Redesigning a nanobody against a PTS EIIB domain

The nanobody covered a largely hydrophobic surface, edged by charged loops, where the start of the target chain and a strand lay beside its final helix. The target was a PTS EIIB type-2 domain-containing protein from Bacillota, possibly represented by just one domain. All structures and binding effects described here were predicted by computer rather than measured in a laboratory.

Target sequence: MKIACVCAMGLGSSLILRMTVETALKQLHMKDVEVEVVDTSTARGSQADIIVSSHSFCEQLSDMGVAMIEVVNYTDANYIKEQLQKILFAQ

Starting nanobody sequence: QVQLVESGGGLVQPGGRLRLSCAASGFRIHYVDMQWYRQSPGTERELVAAIKAAGTRTDYGDSVKGRFTISRDNAKTTVYLEMNSLKPEDTATYYCSAEIMDEQYWGRGTQVTVSS

Predicted starting complex, target first:
């Protein structure tokens, strides 16, 4: 499984978001999940199963038919854990 | 509530084929590692086949490689085990399993008997 972090601005914030996602995955005991940081064009060419990004990028990528985690606070691992659980147990 | 319900077992002659189905509910199978296990009386439960979350990556027990194929249909929330060239040694109860966040969930099993 692959998660793509699509950053709105700056390389620092994209690394913070990746670290937050990896923290959430560890706390959920989710194994064998690939996490990468990409721009929007790379995200469209990727085989990401979940997109984690800002509202504007999630909206731009909304036609991909991929689950989205829209983030406001890039350090909020608990929020990302909640969203991952929603994706897994949504049905 | 996570539920797994196997079907498609039965009696078949050596060299025959069967398709097992595992109907899943309470989670999205696309994001979850799914597995088939089997167990004969007096033996430990053994992995038969696995399909990784979000993809088509598969793994098989050595004794079934080339004969069995695991697959899933996300729209039907169902995992399959296609069993070809069946042997008496394949006689067992077959269990569907899901691994979700380091927890293992099990179905009730379906019996496969290969006998002439």
């Amino acid at each position: 499984m692959k998660i793509a972090c699509v950053c709105a601005m700056g390389l620092g914030s994209s690394l913070i978001l990746r670290m937050t996602v990896e923290t959430a995955l560890k706390q959920l005991h989710m194994k064998d999940v690939e996490v990468e940081v990409v721009d929007t064009s790379t995200a469209r060419g990727s085989q990401a199963d979940i997109i984690v990004s800002s509202h504007s990028f999630c909206e731009q990528l909304s036609d991909m038919g991929v689950a989205m985690i829209e983030v406001v606070n890039y350090t909020d691992a608990n929020y990302i854990k909640e969203q991952l659980q929603k994706i897994l147990f949504a049905q | 509530q996570v539920q797994l319900v196997e079907s498609g077992g039965g009696l078949v002659q050596p060299g025959g084929r069967l398709r097992l189905s595992c109907a899943a509910s309470g989670f999205r199978i696309h994001y979850v590692d799914m597995q088939w296990y089997r167990q004969s009386p007096g033996t430990e439960r053994e992995l038969v086949a696995a399909i990784k979350a979000a993809g088509t990556r598969t793994d098989y027990g050595d004794s079934v490689k080339g004969r069995f194929t695991i697959s899933r249909d996300n729209a039907k929330t169902t995992v399959y085990l296609e069993m070809n060239s069946l042997k008496p040694e394949d006689t067992a109860t077959y269990y569907c399993s899901a691994e979700i966040m380091d927890e293992q969930y099990w179905g009730r099993g379906t019996q496969v008997t290969v006998s002439s």

Residues were numbered sequentially along each chain, without an antibody scheme. Initially, the binder's CDR1 loop lay against the target's M1, I50 and helix end, CDR2 reached M1, D32 and D49, and CDR3 covered the region around L28 and F89. Each design was compared with the baseline, the best sequence up to that point.

The first design combined R to K at position 28 in CDR1 with A to T at position 54 in CDR2, and was expected to reduce affinity. The binder's R28 had made a backbone hydrogen bond with the target's L88 and touched A90, while its A54 had rested against M1 and D49. No reliable pose emerged, so neither replacement could be singled out.

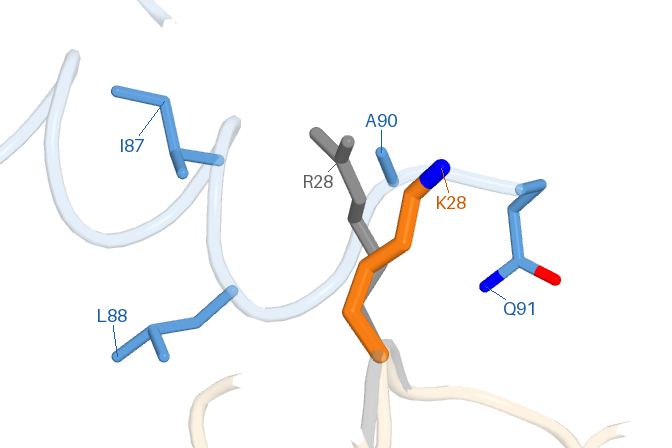
R to K at binder position 28, with the old side chain in gray, the new in orange, and target I87, L88, A90 and Q91 in blue. In every panel, a dashed line is a polar contact in that particular model; the description keeps to bonds found in a majority of the models.

Y to Q at position 31 in CDR1, together with A to L at position 54, was expected to reduce affinity sharply. The binder's Y31 had lain against the target's M1, I50, I87 and L88. Polar glutamine probably suited that greasy patch poorly, and leucine may have crowded M1, but the pose was too uncertain to tell.

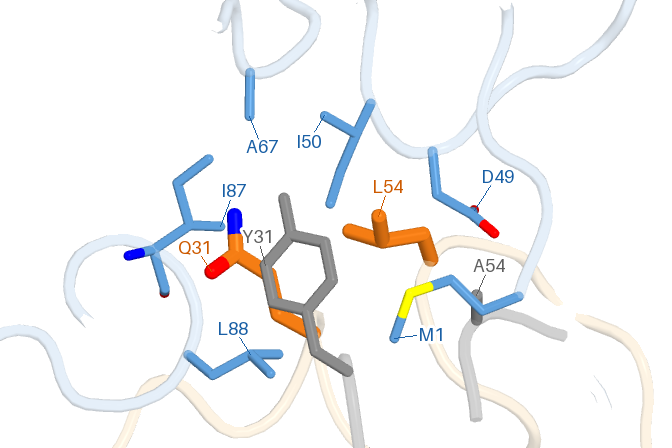
Y to Q at position 31 and A to L at position 54, with target M1, D49, I50, I87 and L88.

D to G at position 102 in CDR3 was expected to enhance affinity, and this design became the baseline. Aspartate had touched the target's H29 and formed a salt bridge with K31, whereas glycine made a backbone hydrogen bond with H29. Exposed salt bridges often contribute little, and glycine's flexibility may have let the loop settle better.

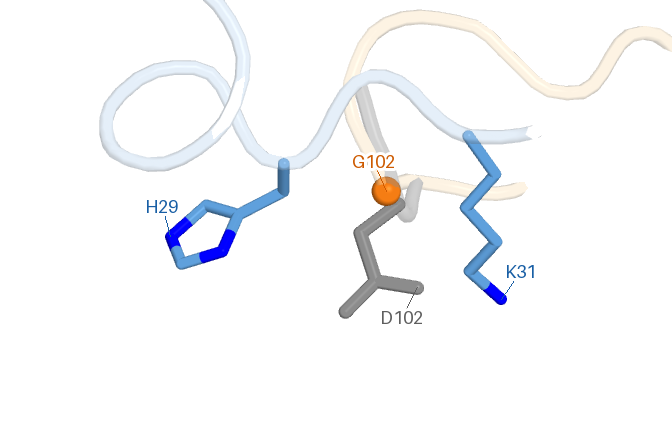
D to G at position 102, with target H29 and K31.

A large reduction in affinity was expected from R to W at position 28. Tryptophan kept both the backbone bond to the target's L88 and the contact with A90, while the binder's A54 lost touch with M1. The bulky ring may have shifted the binder, though so small a change in contacts hardly explained the size of the loss.

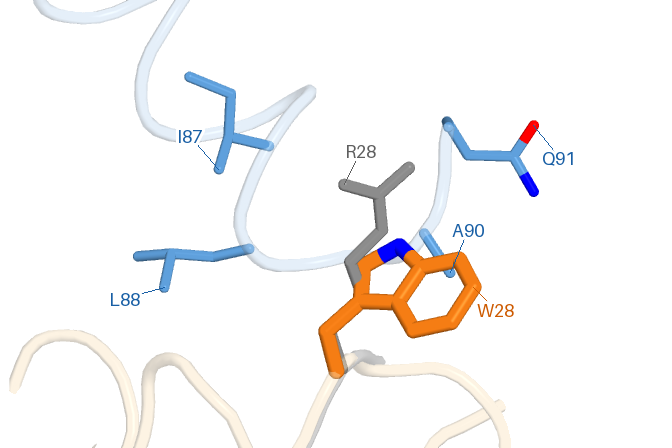
R to W at position 28, with target I87, L88, A90 and Q91.

Pairing R to K at position 28 with Y to F at position 31 was expected to reduce affinity. Lysine retained the backbone bond but leaned on the target's L88 instead of A90. Phenylalanine, lacking tyrosine's hydroxyl, kept M1, D49 and L88 but lost I50 and I87. Either change could have been responsible.

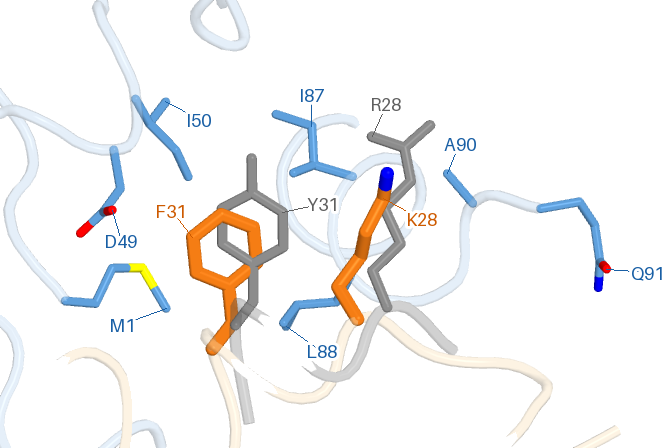
Y to F at position 31 and R to K at position 28, with target M1, I50, I87, L88 and A90.

The next design made A to T at position 54 and G to D at position 102, and was expected to reduce affinity greatly. Alanine had touched the target's M1 and glycine had bonded to H29, but the new pose could not be trusted. Restoring aspartate undid the earlier gain, and branched threonine may have added to the cost.

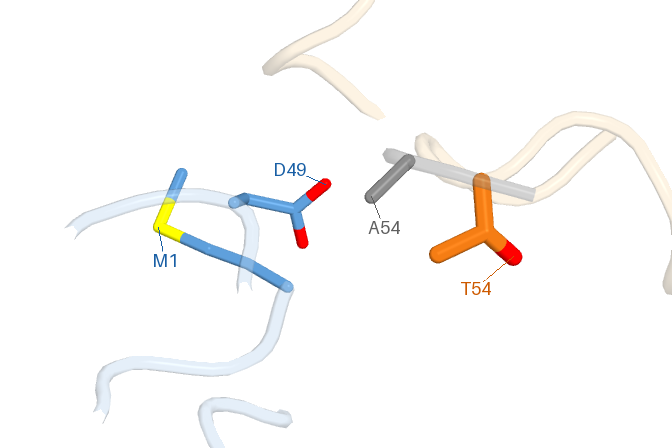
A to T at position 54, with target M1 and D49.

With R to D at position 28 and A to I at position 54, affinity was expected to fall steeply. Aspartate preserved the backbone bond to the target's L88 but left A90. Isoleucine touched D49 as well as M1, while the binder's H30 lost its hydrogen bond to D49, perhaps displaced by the added bulk.

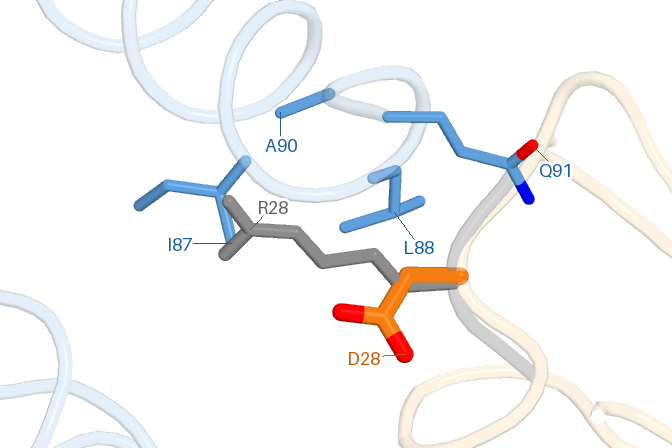
R to D at position 28, with target I87, L88, A90 and Q91.

Two CDR1 replacements, R to N at position 28 and H to Y at position 30, were together expected to enhance affinity, and both entered the baseline. Asparagine gave up the target's A90 but kept the backbone bond to L88. Tyrosine hydrogen-bonded to D49, as histidine had, and also laid its ring against it. The binder's F27 gained a backbone hydrogen bond to Q91. The loop seemed better seated, although the credit could not be divided.

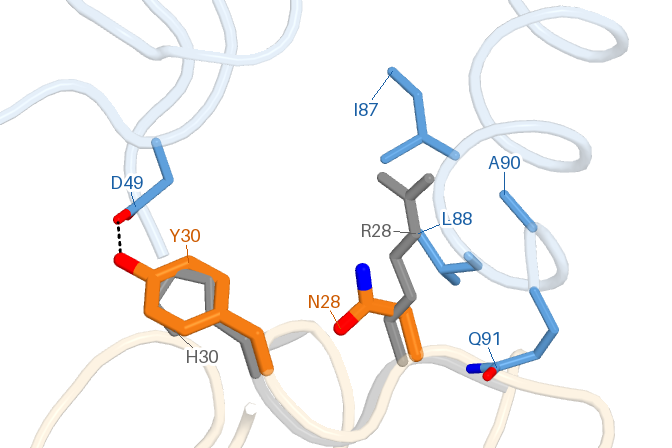
R to N at position 28 and H to Y at position 30, with target D49, L88, A90 and Q91.

N to V at position 28 plus A to M at position 54 was expected to reduce affinity severely. The old residues had supplied the backbone bond to the target's L88 and contacts with M1 and D49. Valine might have strained CDR1 or methionine crowded CDR2, but no dependable pose was available to show it.

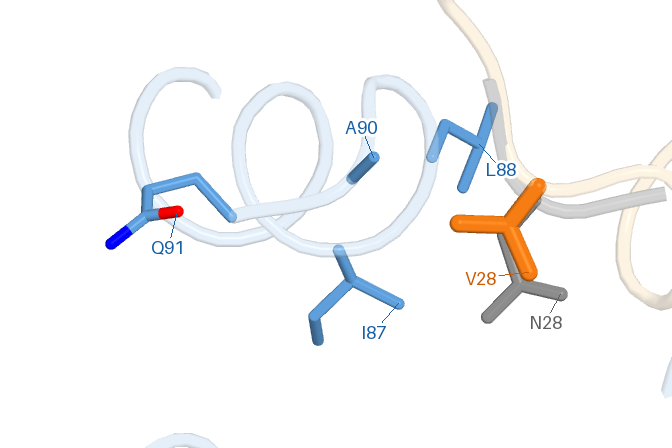
N to V at position 28, with target I87, L88, A90 and Q91.

On its own, Y to R at position 30 was expected to reduce affinity. Arginine only grazed the target's D49 and G65, losing tyrosine's hydrogen bond and packing, and the binder's F27 lost its bond to Q91. A well-placed ring and hydroxyl apparently served D49 better than an opposite charge on a flexible chain.

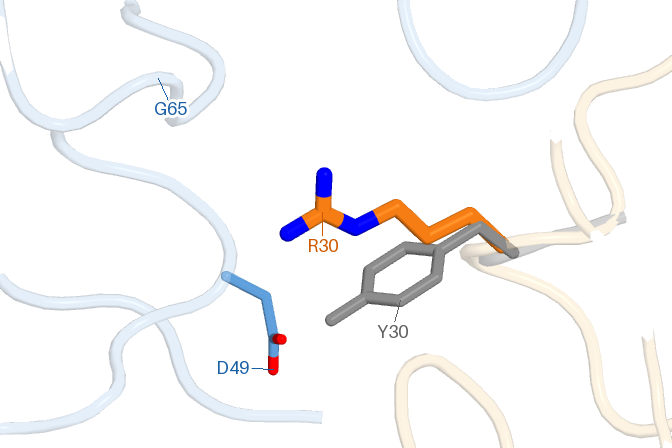
Y to R at position 30, with target D49 and G65.

Affinity was expected to drop with F to Y at position 27 in CDR1 and G to N at position 102. Tyrosine still rested on the target's F89 but lacked the backbone bond to Q91. Asparagine pressed against H29, which glycine had only brushed in this baseline. Either the lost bond or a stiffer CDR3 could have outweighed that contact.

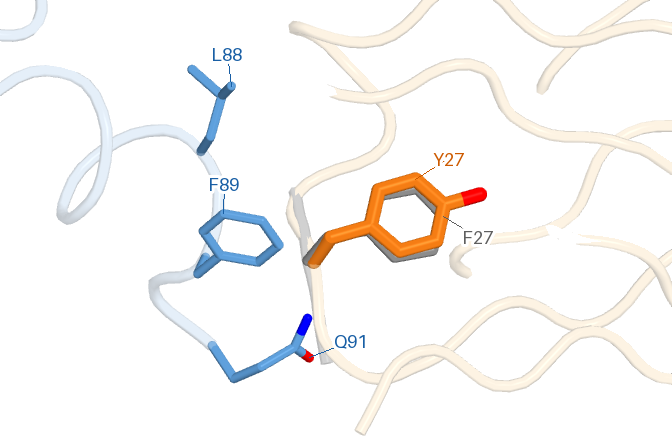
F to Y at position 27, with target L88, F89 and Q91.

Combining F to Y at position 27 with Y to P at position 30 was expected to reduce affinity substantially. Position 27 again lost the target's Q91, and proline, which cannot donate a hydrogen bond, abandoned D49. The binder's N28 gained contacts with I87 and L88, its Y31 traded L88 for D49, and its A54 left D49, suggesting that CDR1 had shifted unfavorably.

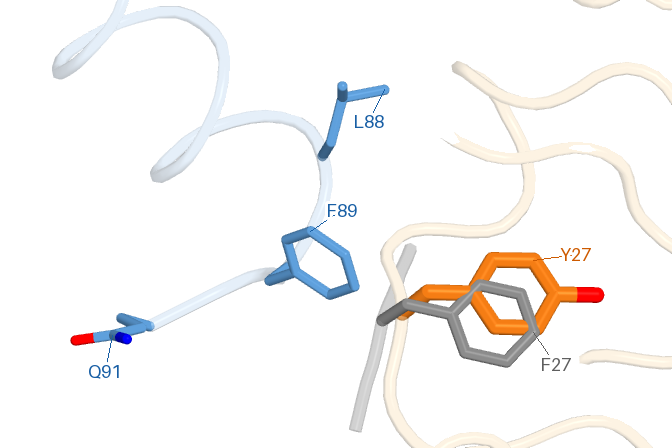
F to Y at position 27, with target L88, F89 and Q91.

Y to W at position 31 and M to V at position 101 in CDR3 were jointly expected to cause a major reduction in affinity. Tyrosine had covered the patch around the target's I50, and methionine had spanned L28, M30, Q85, L88 and F89. Tryptophan may have been too large or valine too short, but the pose was unresolved.

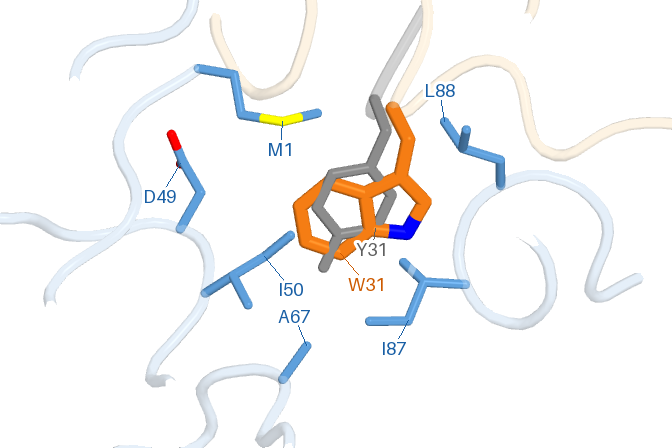
Y to W at position 31, with target M1, I50, I87 and L88.

In CDR2, A to G at position 54 with T to S at position 56 was expected to enhance affinity, and the pair was carried into the baseline. Glycine made only glancing contact with the target's M1 and D49, and the binder's Y31 lost L88, but its A53 gained a backbone hydrogen bond with M1. Neither residue at position 56 touched the target steadily. Removing the methyl at 54 plausibly let the backbones meet, though an indirect contribution from serine remained possible.

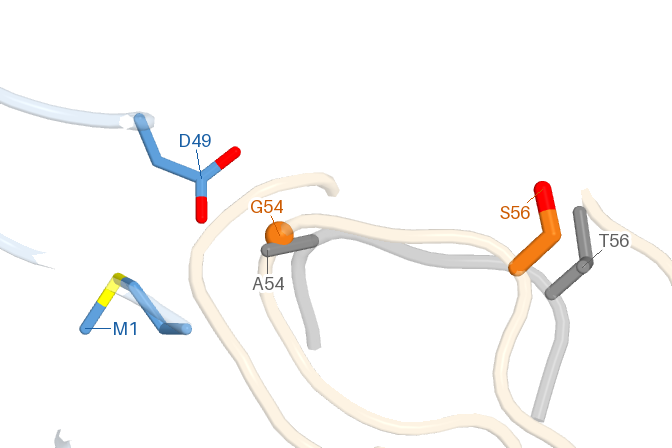
A to G at position 54 and T to S at position 56, with target M1 and D49.

The single replacement G to S at position 54 was expected to reduce affinity markedly. Serine found no stable partner, and the binder's A53 lost its backbone bond with the target's M1. New contacts from the binder's V2, Y31 and M101, to F89, L88 and M30 respectively, did not compensate. This supported the idea that the bond depended on glycine's small size or flexibility.

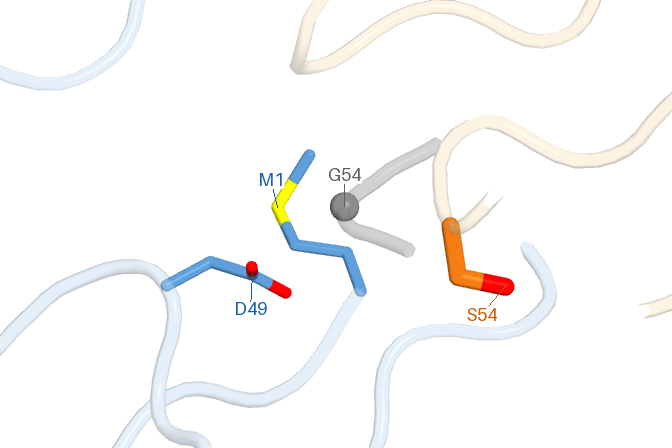
G to S at position 54, with target M1 and D49.

K to R at position 52 in CDR2 was expected to leave affinity essentially unchanged, so lysine stayed. Its salt bridge with the target's D32 gave way to a faint contact from arginine. The bridge perhaps mattered little, or a nearby positive charge sufficed.

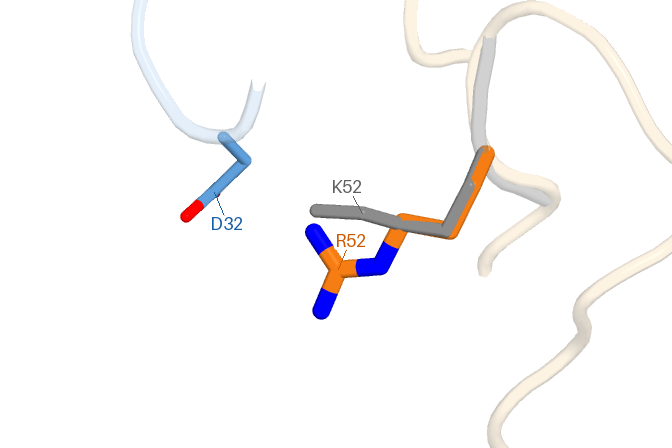
K to R at position 52, with target D32.

A design with M to H at position 101 and G to S at position 102 was expected to reduce affinity heavily. Histidine hydrogen-bonded to the target's Q85 and the L28 backbone and touched M30, while serine bonded to the H29 backbone and the binder's Y31 regained L88. However, methionine's contacts with L88 and F89 disappeared. Polar bonds may have been a poor trade for that hydrophobic packing and glycine's freedom.

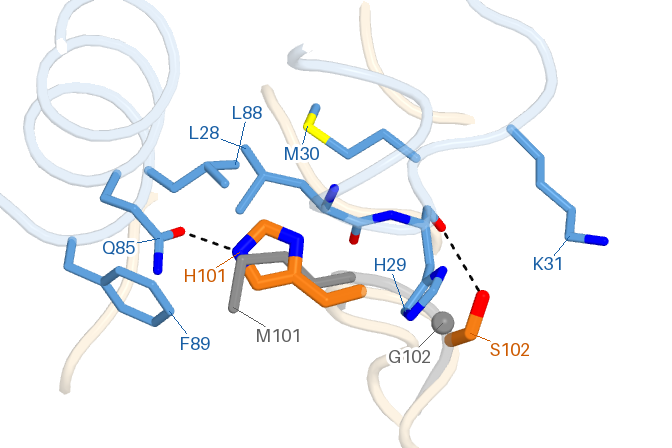
M to H at position 101 and G to S at position 102, with target L28, H29, Q85, L88 and F89.

A to E at position 53 in CDR2 was expected to bring a steep reduction in affinity. Glutamate still touched the target's M1 and bonded to its backbone, but the backbone-to-backbone bond was gone. The binder's Y31 and M101 picked up L88 and M30, respectively. The longer side chain may have disturbed the close fit while bringing negative charge near the target's D32.

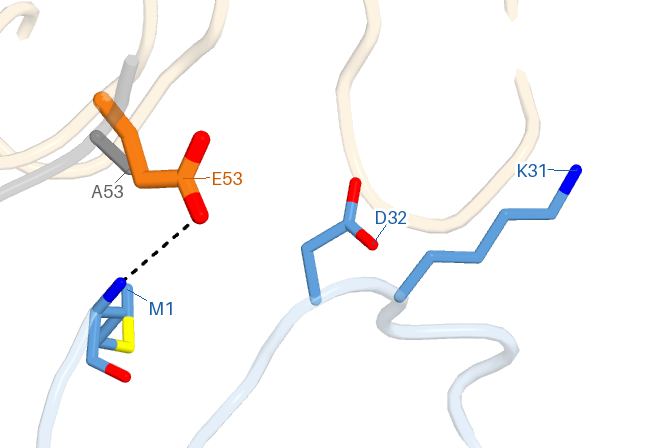
A to E at position 53, with target M1, K31 and D32.

The best design overall carried R to N at position 28, H to Y at position 30, A to G at position 54, T to S at position 56 and D to G at position 102. Its interface was modelled confidently, and it was expected to enhance affinity greatly over the starting nanobody.

Final nanobody sequence: QVQLVESGGGLVQPGGRLRLSCAASGFNIYYVDMQWYRQSPGTERELVAAIKAGGSRTDYGDSVKGRFTISRDNAKTTVYLEMNSLKPEDTATYYCSAEIMGEQYWGRGTQVTVSS

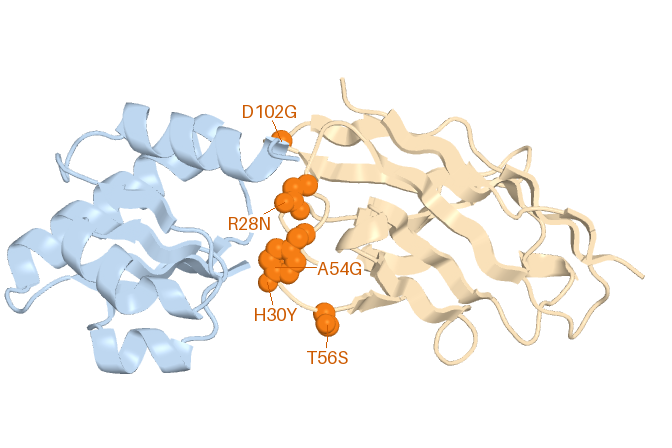
The final complex, with the target pale blue, the binder pale orange, and side chains that differ from the start as orange spheres.

For this target, the predictions favored a hydrophobic core of binder residues: F27 and I100 on the target's F89, Y31 across M1, I50 and I87, and a long, flexible M101 across L28, L88 and F89. Position 100 was never varied, and 27, 31 and 101 changed only in pairs, so their individual requirements were less certain. Around that core, the predictions favored tyrosine at binder position 30 for the target's D49, a modest asparagine at 28 with its backbone bonded to L88, alanine at 53 against M1, and glycine at 54 and 102. Either lysine or arginine served at 52. They argued against tryptophan at 28, arginine at 30, glutamate at 53, aspartate at 102 and even a small side chain at 54, and suggested that close backbone fit was worth more than salt bridges at the rim.